Mutating a minibinder against barstar

A phenylalanine on a loop marks this site on barstar, the inhibitor of the ribonuclease barnase. The structures and outcomes described here were all predicted computationally, not measured by experiment.

Target sequence: MNIAPYTGRPWLFDIEAGDLHLANLIDVTETDGGLIELHASGMRTVEQLWDCYGRALEFPWMVENWPSFAEQMRDLSWYQAFSFLILIRGSGELLADDPGERETFRRISSIIGQAWENSPVRSYSFTTVLLER

Starting 73-residue minibinder: SKAKVARYRQELENSSEKALKNLSPENQAKILASADKVLAVIKAAEASDDPEAYINKIFQLMNELYDLAESLQ

Folding the sequences together gives this model.
């Protein structure tokens, strides 16, 4: 099963529906327990984004800034999975009410993926995918 | 759950190989002992009619292995 195109740099991808490598990544992360499907319509502000991620990934503490968000995303030791795909649908709405935060979100998502790749023990990836639909 | 147990077995093998790199023989023995605890539960899950009953324990022991490996870096 070929997932190599999406398991490395930049760990954040804008992908069109029907991509076969994405379908493979969905299958693997669903089996591993780390397939997290989110809808950008519920993440129009940065506070909504942090809350939505926190509910989906069961964050043990409320997140109120990007550093705390990144800290939770680099840990996830409470979540029963070991490879992750964050699949965000309707990406045109993502942070549409906080457009100045979009670049930070993209950079933080890449930093999270890099941190997981640099793990001294874990062998799986952390990938974020943005889908228009 | 059989598919999830198989994925944990693959992850254990890959993580053990990664964690053993650049460690002293003493620290490698610690990693291998921790990995053996995980493997024992995985084997029990593979032989079971109810592998789901083992997933929480496998996860707990994998986290202990991860914590140990990080502490030895």
């Amino acid at each position: 099963m070929n997932i190599a195109p999406y398991t490395g740099r930049p760990w954040l991808f804008d992908i069109e529906a029907g991509d076969l490598h994405l379908a493979n990544l969905i299958d693997v992360t669903e089996t591993d327990g780390g397939l997290i499907e989110l809808h950008a319509s519920g993440m129009r502000t940065v506070e909504q984004l942090w809350d939505c991620y926190g509910r989906a990934l069961e964050f043990p503490w409320m997140v109120e800034n990007w550093p705390s968000f990144a800290e939770q995303m680099r840990d996830l030791s409470w979540y029963q999975a070991f490879s992750f795909l964050i699949l965000i649908r309707g990406s045109g709405e993502l942070l549409a009410d906080d457009p100045g935060e979009r670049e930070t979100f993209r950079r933080i998502s890449s930093i999270i993926g890099q941190a997981w790749e640099n793990s001294p023990v874990r062998s799986y990836s952390f990938t974020t995918v943005l889908l228009e639909r | 759950s059989k598919a999830k147990v198989a994925r944990y077995r693959q992850e254990l093998e890959n993580s053990s190989e990664k964690a053993l790199k650049n460690l002293s023989p003493e620290n490698q023995a610690k990693i291998l002992a921790s990995a053996d605890k995980v493997l024992a539960v995985i084997k029990a899950a593979e032989a079971s009619d109810d592998p789901e009953a083992y997933i929480n324990k496998i996860f707990q022991l994998m986290n202990e292995l991860y914590d140990l490996a990080e502490s030895l870096q």

The binder's first and third helices lay against target Phe82, the nearby Asp32 and a loop running from Ser119 to Tyr124. Each variant was compared with the working design, the best binder up to that point.

Variant 1. Lys18Ala removed a first-helix lysine that hydrogen-bonded to the target backbone at Ser119 and Arg122 and lay against Pro120 and Val121. The modelled interaction became much weaker. The binder could no longer be placed reliably, suggesting that the lysine anchored it to this loop.

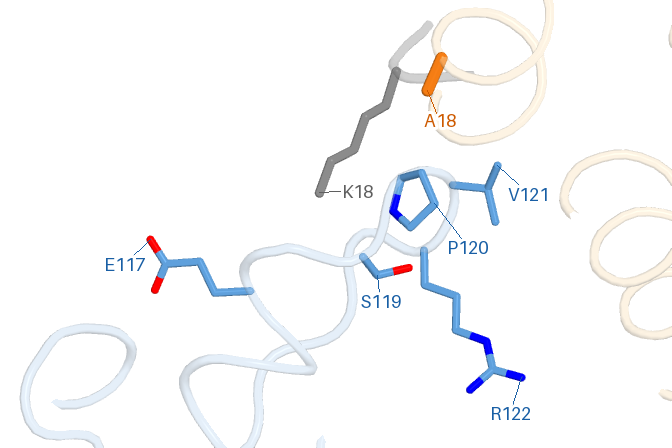
Lys18Ala, with the old side chain gray, the new one orange, and target Glu117 and Ser119 to Arg122 blue. In every panel, a dashed line is a polar contact in that particular model; a bond that most other predictions lack is treated as absent in the text.

Variant 2. Tyr8Trp enlarged a first-helix ring that rested on target Phe82. The mutation was predicted to boost binding and was kept. Tryptophan held that contact, and binder Ile58 and Phe59 now reached Phe82 too, so the broader ring probably completed a hydrophobic cluster.

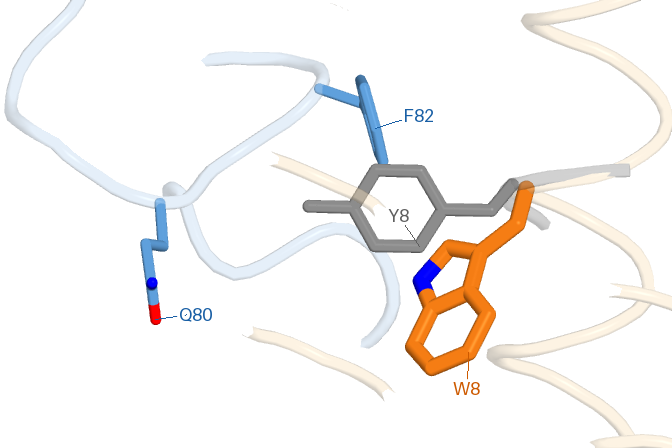
Tyr8Trp beside target Gln80 and Phe82.

Variant 3. Lys4Arg exchanged positive side chains early in the first helix, against target Thr31. Predicted binding was essentially unchanged, and lysine stayed. Arginine touched the same threonine, which either long side chain could apparently cover.

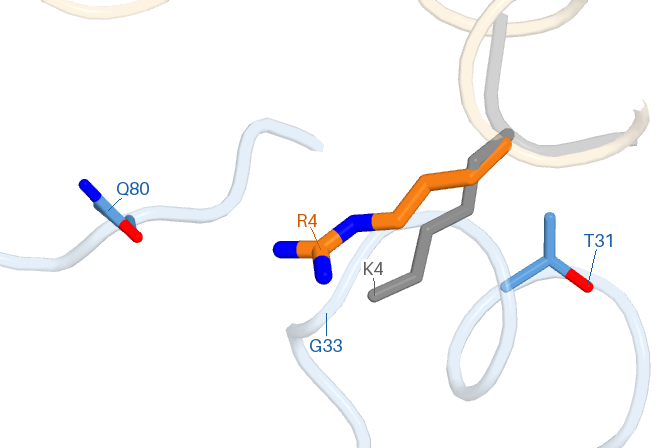
Lys4Arg with target Thr31, Gly33 and Gln80.

Variant 4. Met62Ile replaced a third-helix methionine lying against target Phe82. The modelled interaction got weaker. Isoleucine still met Phe82, but binder Ile58 lost it; a shorter, branched side chain may have fitted this space less well.

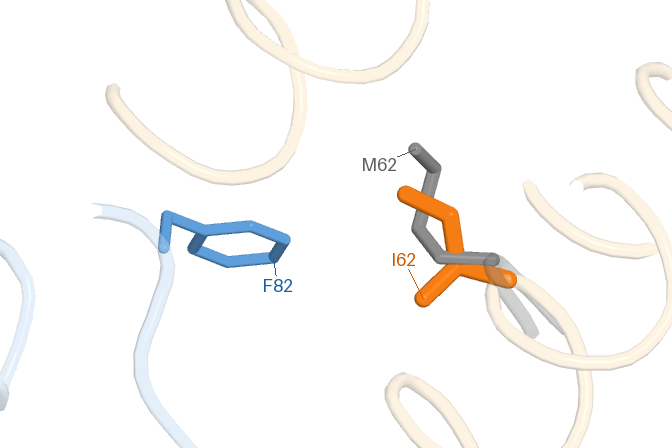
Met62Ile beside target Phe82.

Variant 5. Phe59Ile took away a third-helix ring that covered target Gln80, Ala81 and Phe82. This was predicted to diminish binding sharply. No dependable bound arrangement emerged, perhaps because isoleucine could not supply a broad, flat surface for that loop.

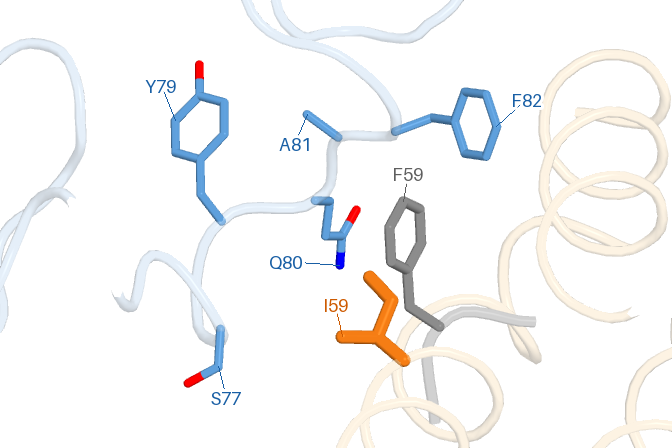
Phe59Ile with target Ser77 and Tyr79 to Phe82.

Variant 6. Asn56Asp put a charge on a third-helix residue hydrogen-bonded to target Gln80. The modelled interaction held steady, and asparagine remained. Aspartate kept the bond, plausibly because either residue can accept a hydrogen bond from glutamine.

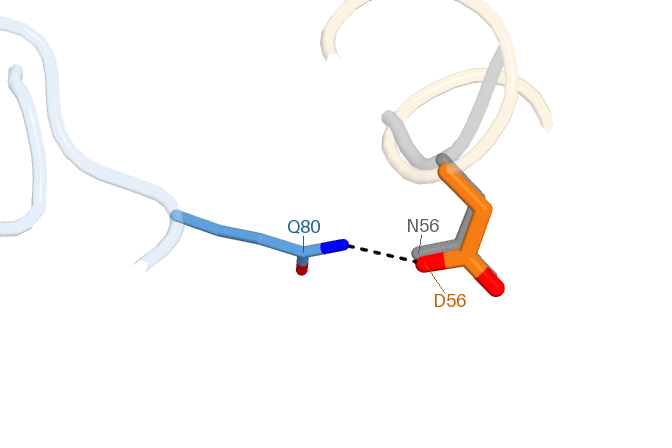
Asn56Asp beside target Gln80.

Variant 7. Lys4Pro changed the first-helix lysine that touched target Thr31. Predicted binding diminished. Proline preserved that contact, but binder Phe59 slipped off target Ala81 and Phe82. Proline's rigid backbone may have altered the start of the helix and shifted how the binder sat.

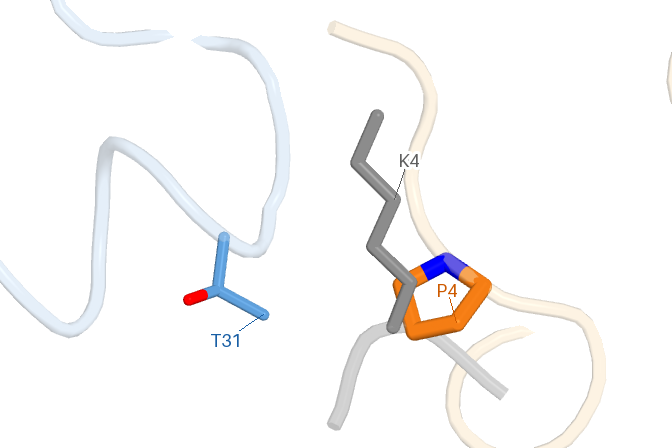
Lys4Pro beside target Thr31.

Variant 8. Ser15Asn lengthened a small first-helix residue hydrogen-bonded to the backbone of target Val121. The result was a weaker modelled interaction. Asparagine bonded to target Ser123 instead, while binder Glu11 lost its bond to that residue's backbone. Serine's short reach probably suited the spacing better.

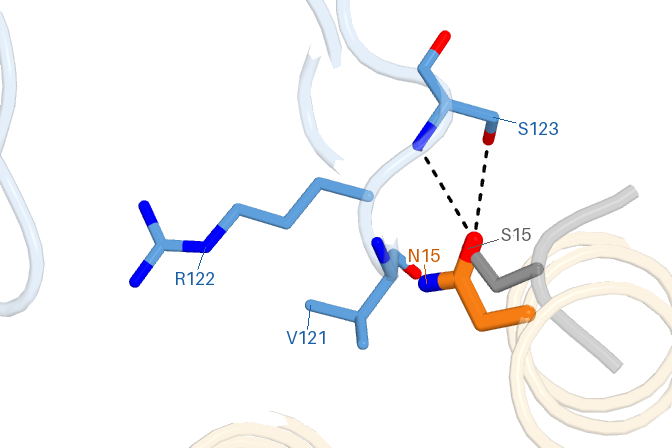
Ser15Asn with target Val121, Arg122 and Ser123.

Variant 9. Asn63Met made a third-helix position hydrophobic where it had only grazed target Ser77. The mutation was predicted to diminish binding. Methionine settled against Ser77, but binder Phe59 left target Ala81 and Phe82, which was likely a poor trade.

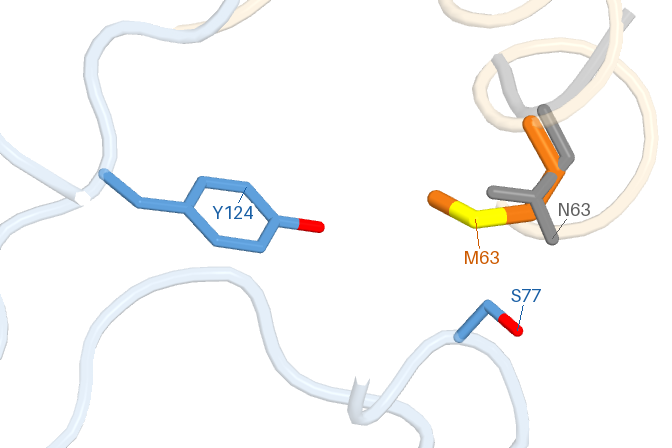
Asn63Met with target Ser77 and Tyr124.

Variant 10. Asn14Gly deleted a first-helix side chain that just brushed target Ser123. It made no appreciable difference to predicted binding and was not adopted. Glycine was similarly peripheral, suggesting that the asparagine had contributed little.

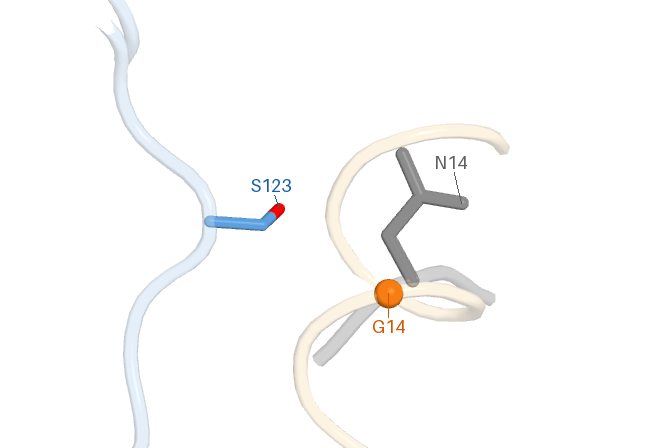
Asn14Gly beside target Ser123.

Variant 11. Gln73Trp altered the binder's last residue, which lay against target Pro120. The modelled interaction got stronger, and the mutation joined the working design. Tryptophan also met Pro120, and aromatic faces often pair well with proline rings. Changes elsewhere may have mattered too: binder Trp8 gained a hydrogen bond to the backbone of target Asp32, while binder Arg7 lost its salt bridge to that aspartate.

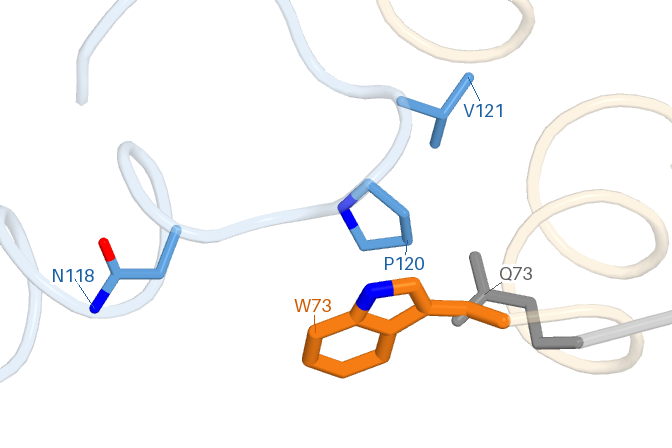
Gln73Trp with target Asn118, Pro120 and Val121.

Variant 12. Met62Leu replaced the methionine on target Phe82 with a side chain of similar size. Predicted binding diminished greatly. Leucine still touched Phe82, so the contacts did not explain the loss, although branching may again have been a poor fit.

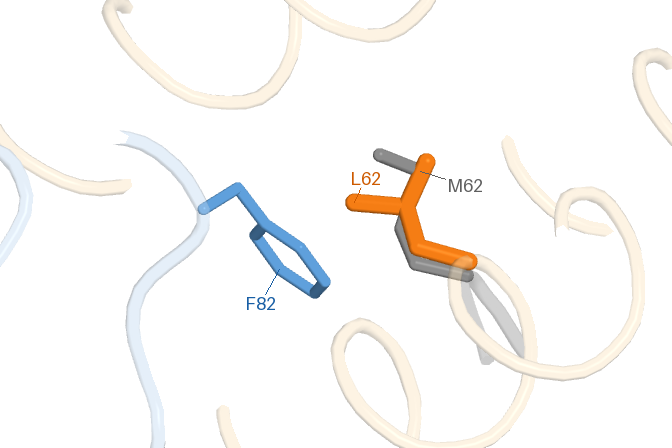
Met62Leu beside target Phe82.

Variant 13. Ala3Lys added a long, charged side chain where the first helix scarcely reached target Thr31. The modelled interaction weakened. Lysine contacted Thr31 and formed a salt bridge with target Asp27, but binder Trp8 lost its hold on target Gln80 and the Asp32 backbone. A salt bridge at the rim apparently could not compensate.

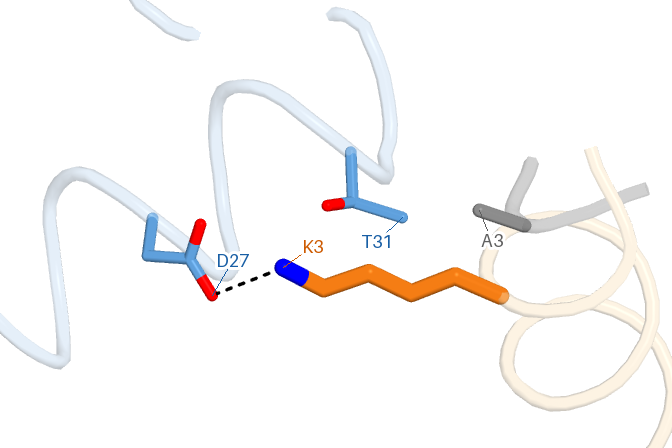
Ala3Lys with target Asp27 and Thr31.

Variant 14. Asn22Tyr put a ring in place of a first-helix amide hydrogen-bonded to the backbone of target Pro120. This was predicted to diminish binding severely. Tyrosine found no stable partner, and binder Trp8 lost its bond to the target Asp32 backbone. The ring was probably too bulky to take over the amide's role.

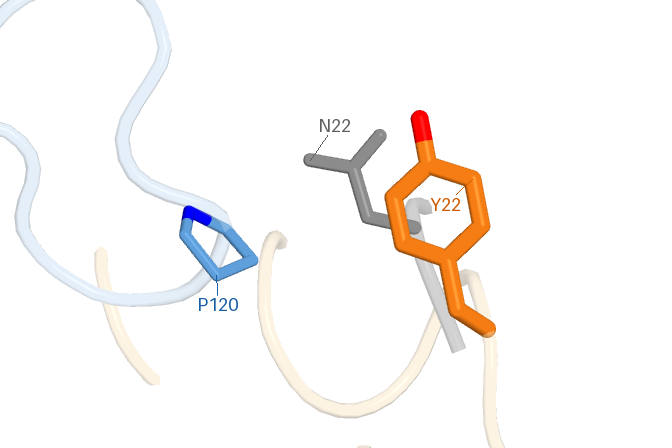
Asn22Tyr beside target Pro120.

Variant 15. Met62Arg introduced a charge at the third-helix position against target Phe82. The modelled interaction became much stronger, and arginine was carried forward. It retained the Phe82 contact and added hydrogen bonds to the target backbone at Ser77 and Ala81. Its unbranched stem likely stood in for methionine, while its tip reached carbonyls to which methionine, isoleucine and leucine side chains could donate nothing.

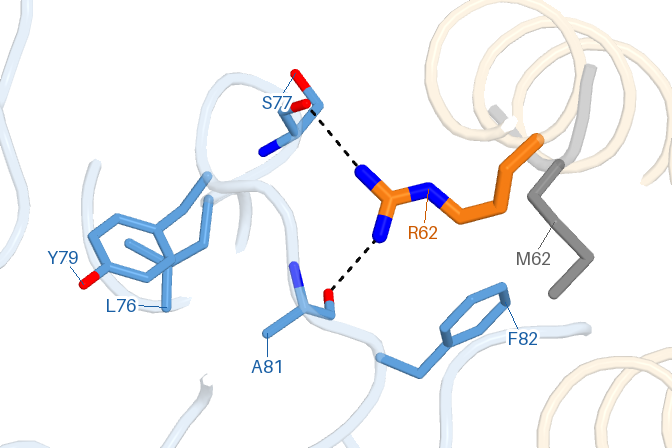
Met62Arg with target Leu76, Ser77, Tyr79, Ala81 and Phe82.

Variant 16. Glu11Gln neutralized a first-helix glutamate that touched target Phe82, hydrogen-bonded to Ser123 and sat near the negative Asp32. A far weaker modelled interaction followed. Glutamine stayed on Phe82 but lost Ser123, and binder Trp8 lost a bond to the Asp32 side chain. These bonds seemingly outweighed any relief of charge repulsion.

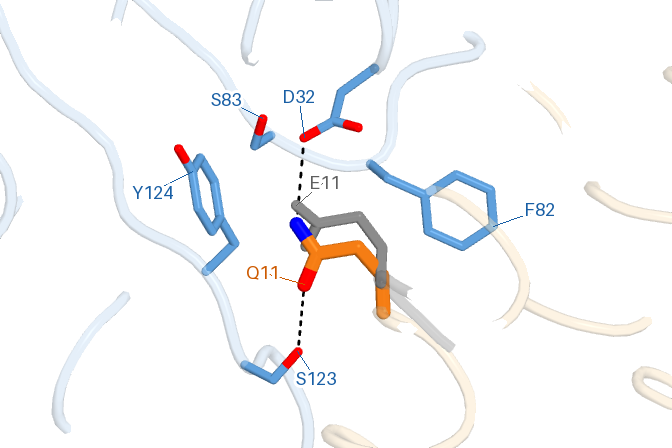
Glu11Gln with target Asp32, Phe82, Ser83, Ser123 and Tyr124.

Variant 17. Trp8Tyr restored the original residue where tryptophan contacted target Phe82 and Asp32, hydrogen-bonding to the latter's backbone and side chain. The reversal was predicted to diminish binding. Tyrosine kept the packing and backbone bond but missed the side-chain bond, suggesting that tryptophan's ring NH now helped alongside its size.

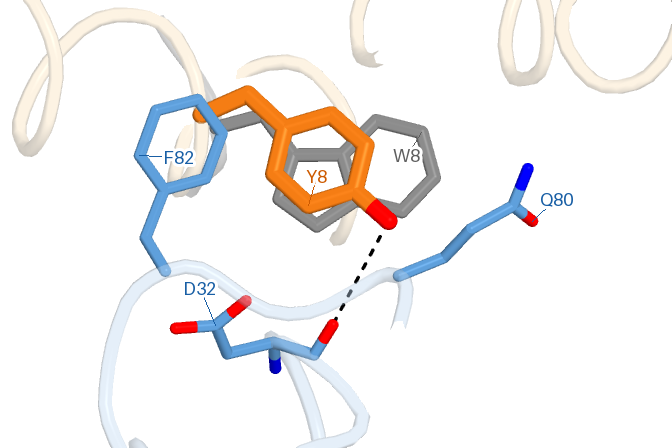
Trp8Tyr with target Asp32, Gln80 and Phe82.

Variant 18. Tyr66Asn shrank a third-helix residue lying across target Val121 and Arg122. The modelled interaction got much weaker. Asparagine still reached both, but binder Ser15 and Lys18 lost their bonds to the backbone of Val121 and Arg122, respectively. The ring may have braced this loop against the first helix.

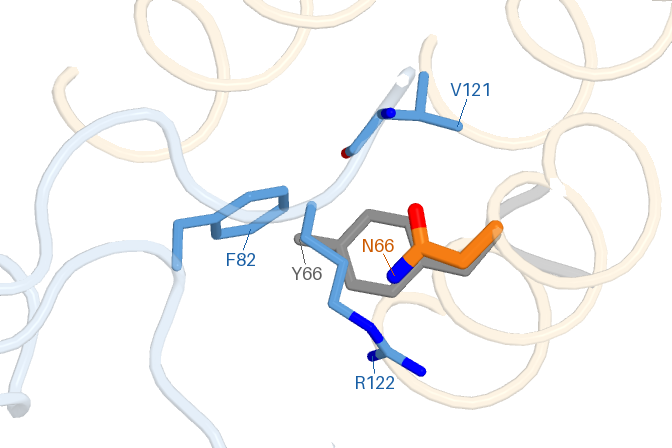
Tyr66Asn with target Phe82, Val121 and Arg122.

Variant 19. Ser15Pro replaced the first-helix serine that touched target Val121 and bonded to its backbone. Predicted binding diminished steeply. Proline only skimmed target Ser123, and binder Lys18 lost its bonds to the target backbone at Trp116 and Glu117. Proline lacks the hydroxyl and probably also distorted the helix.

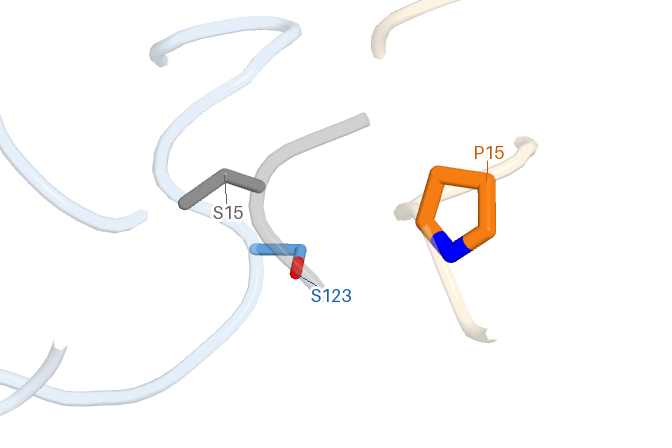
Ser15Pro near target Ser123, with the old binder overlaid on the new pose.

The best design overall was variant 15, which combined Tyr8Trp, Gln73Trp and Met62Arg. Its interface was predicted with confidence, and its modelled interaction was much stronger than that of the starting binder.

Final sequence: SKAKVARWRQELENSSEKALKNLSPENQAKILASADKVLAVIKAAEASDDPEAYINKIFQLRNELYDLAESLW

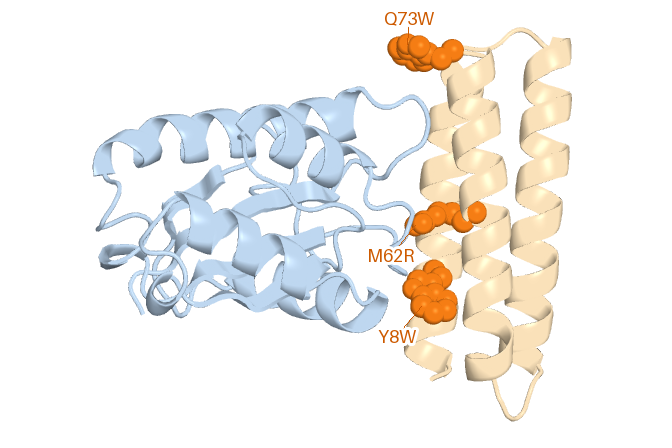
The whole final complex, with barstar pale blue, the binder pale orange and side chains that differ from the start as orange spheres.

Around target Phe82, the predictions favored aromatic packing combined with hydrogen bonds. On the binder, that meant tryptophan at 8, phenylalanine at 59 and arginine at 62, whose long side chain could both lie against the ring and reach the target backbone. Along the target loop from Ser119 to Tyr124, they favored precisely placed polar groups from binder Glu11, Ser15, Lys18 and Asn22, supported by large rings at 66 and 73.

Binder positions 4, 14 and 56 tolerated arginine, glycine and aspartate, respectively. The predictions disfavored proline in the first helix, branched hydrophobic residues at 59 or 62, a neutral amide at 11, smaller side chains at 8, 18 or 66, and bulkier ones at 15 or 22. They also argued against new contacts from positions 3 or 63 that came at the expense of those made by binder Trp8 and Phe59.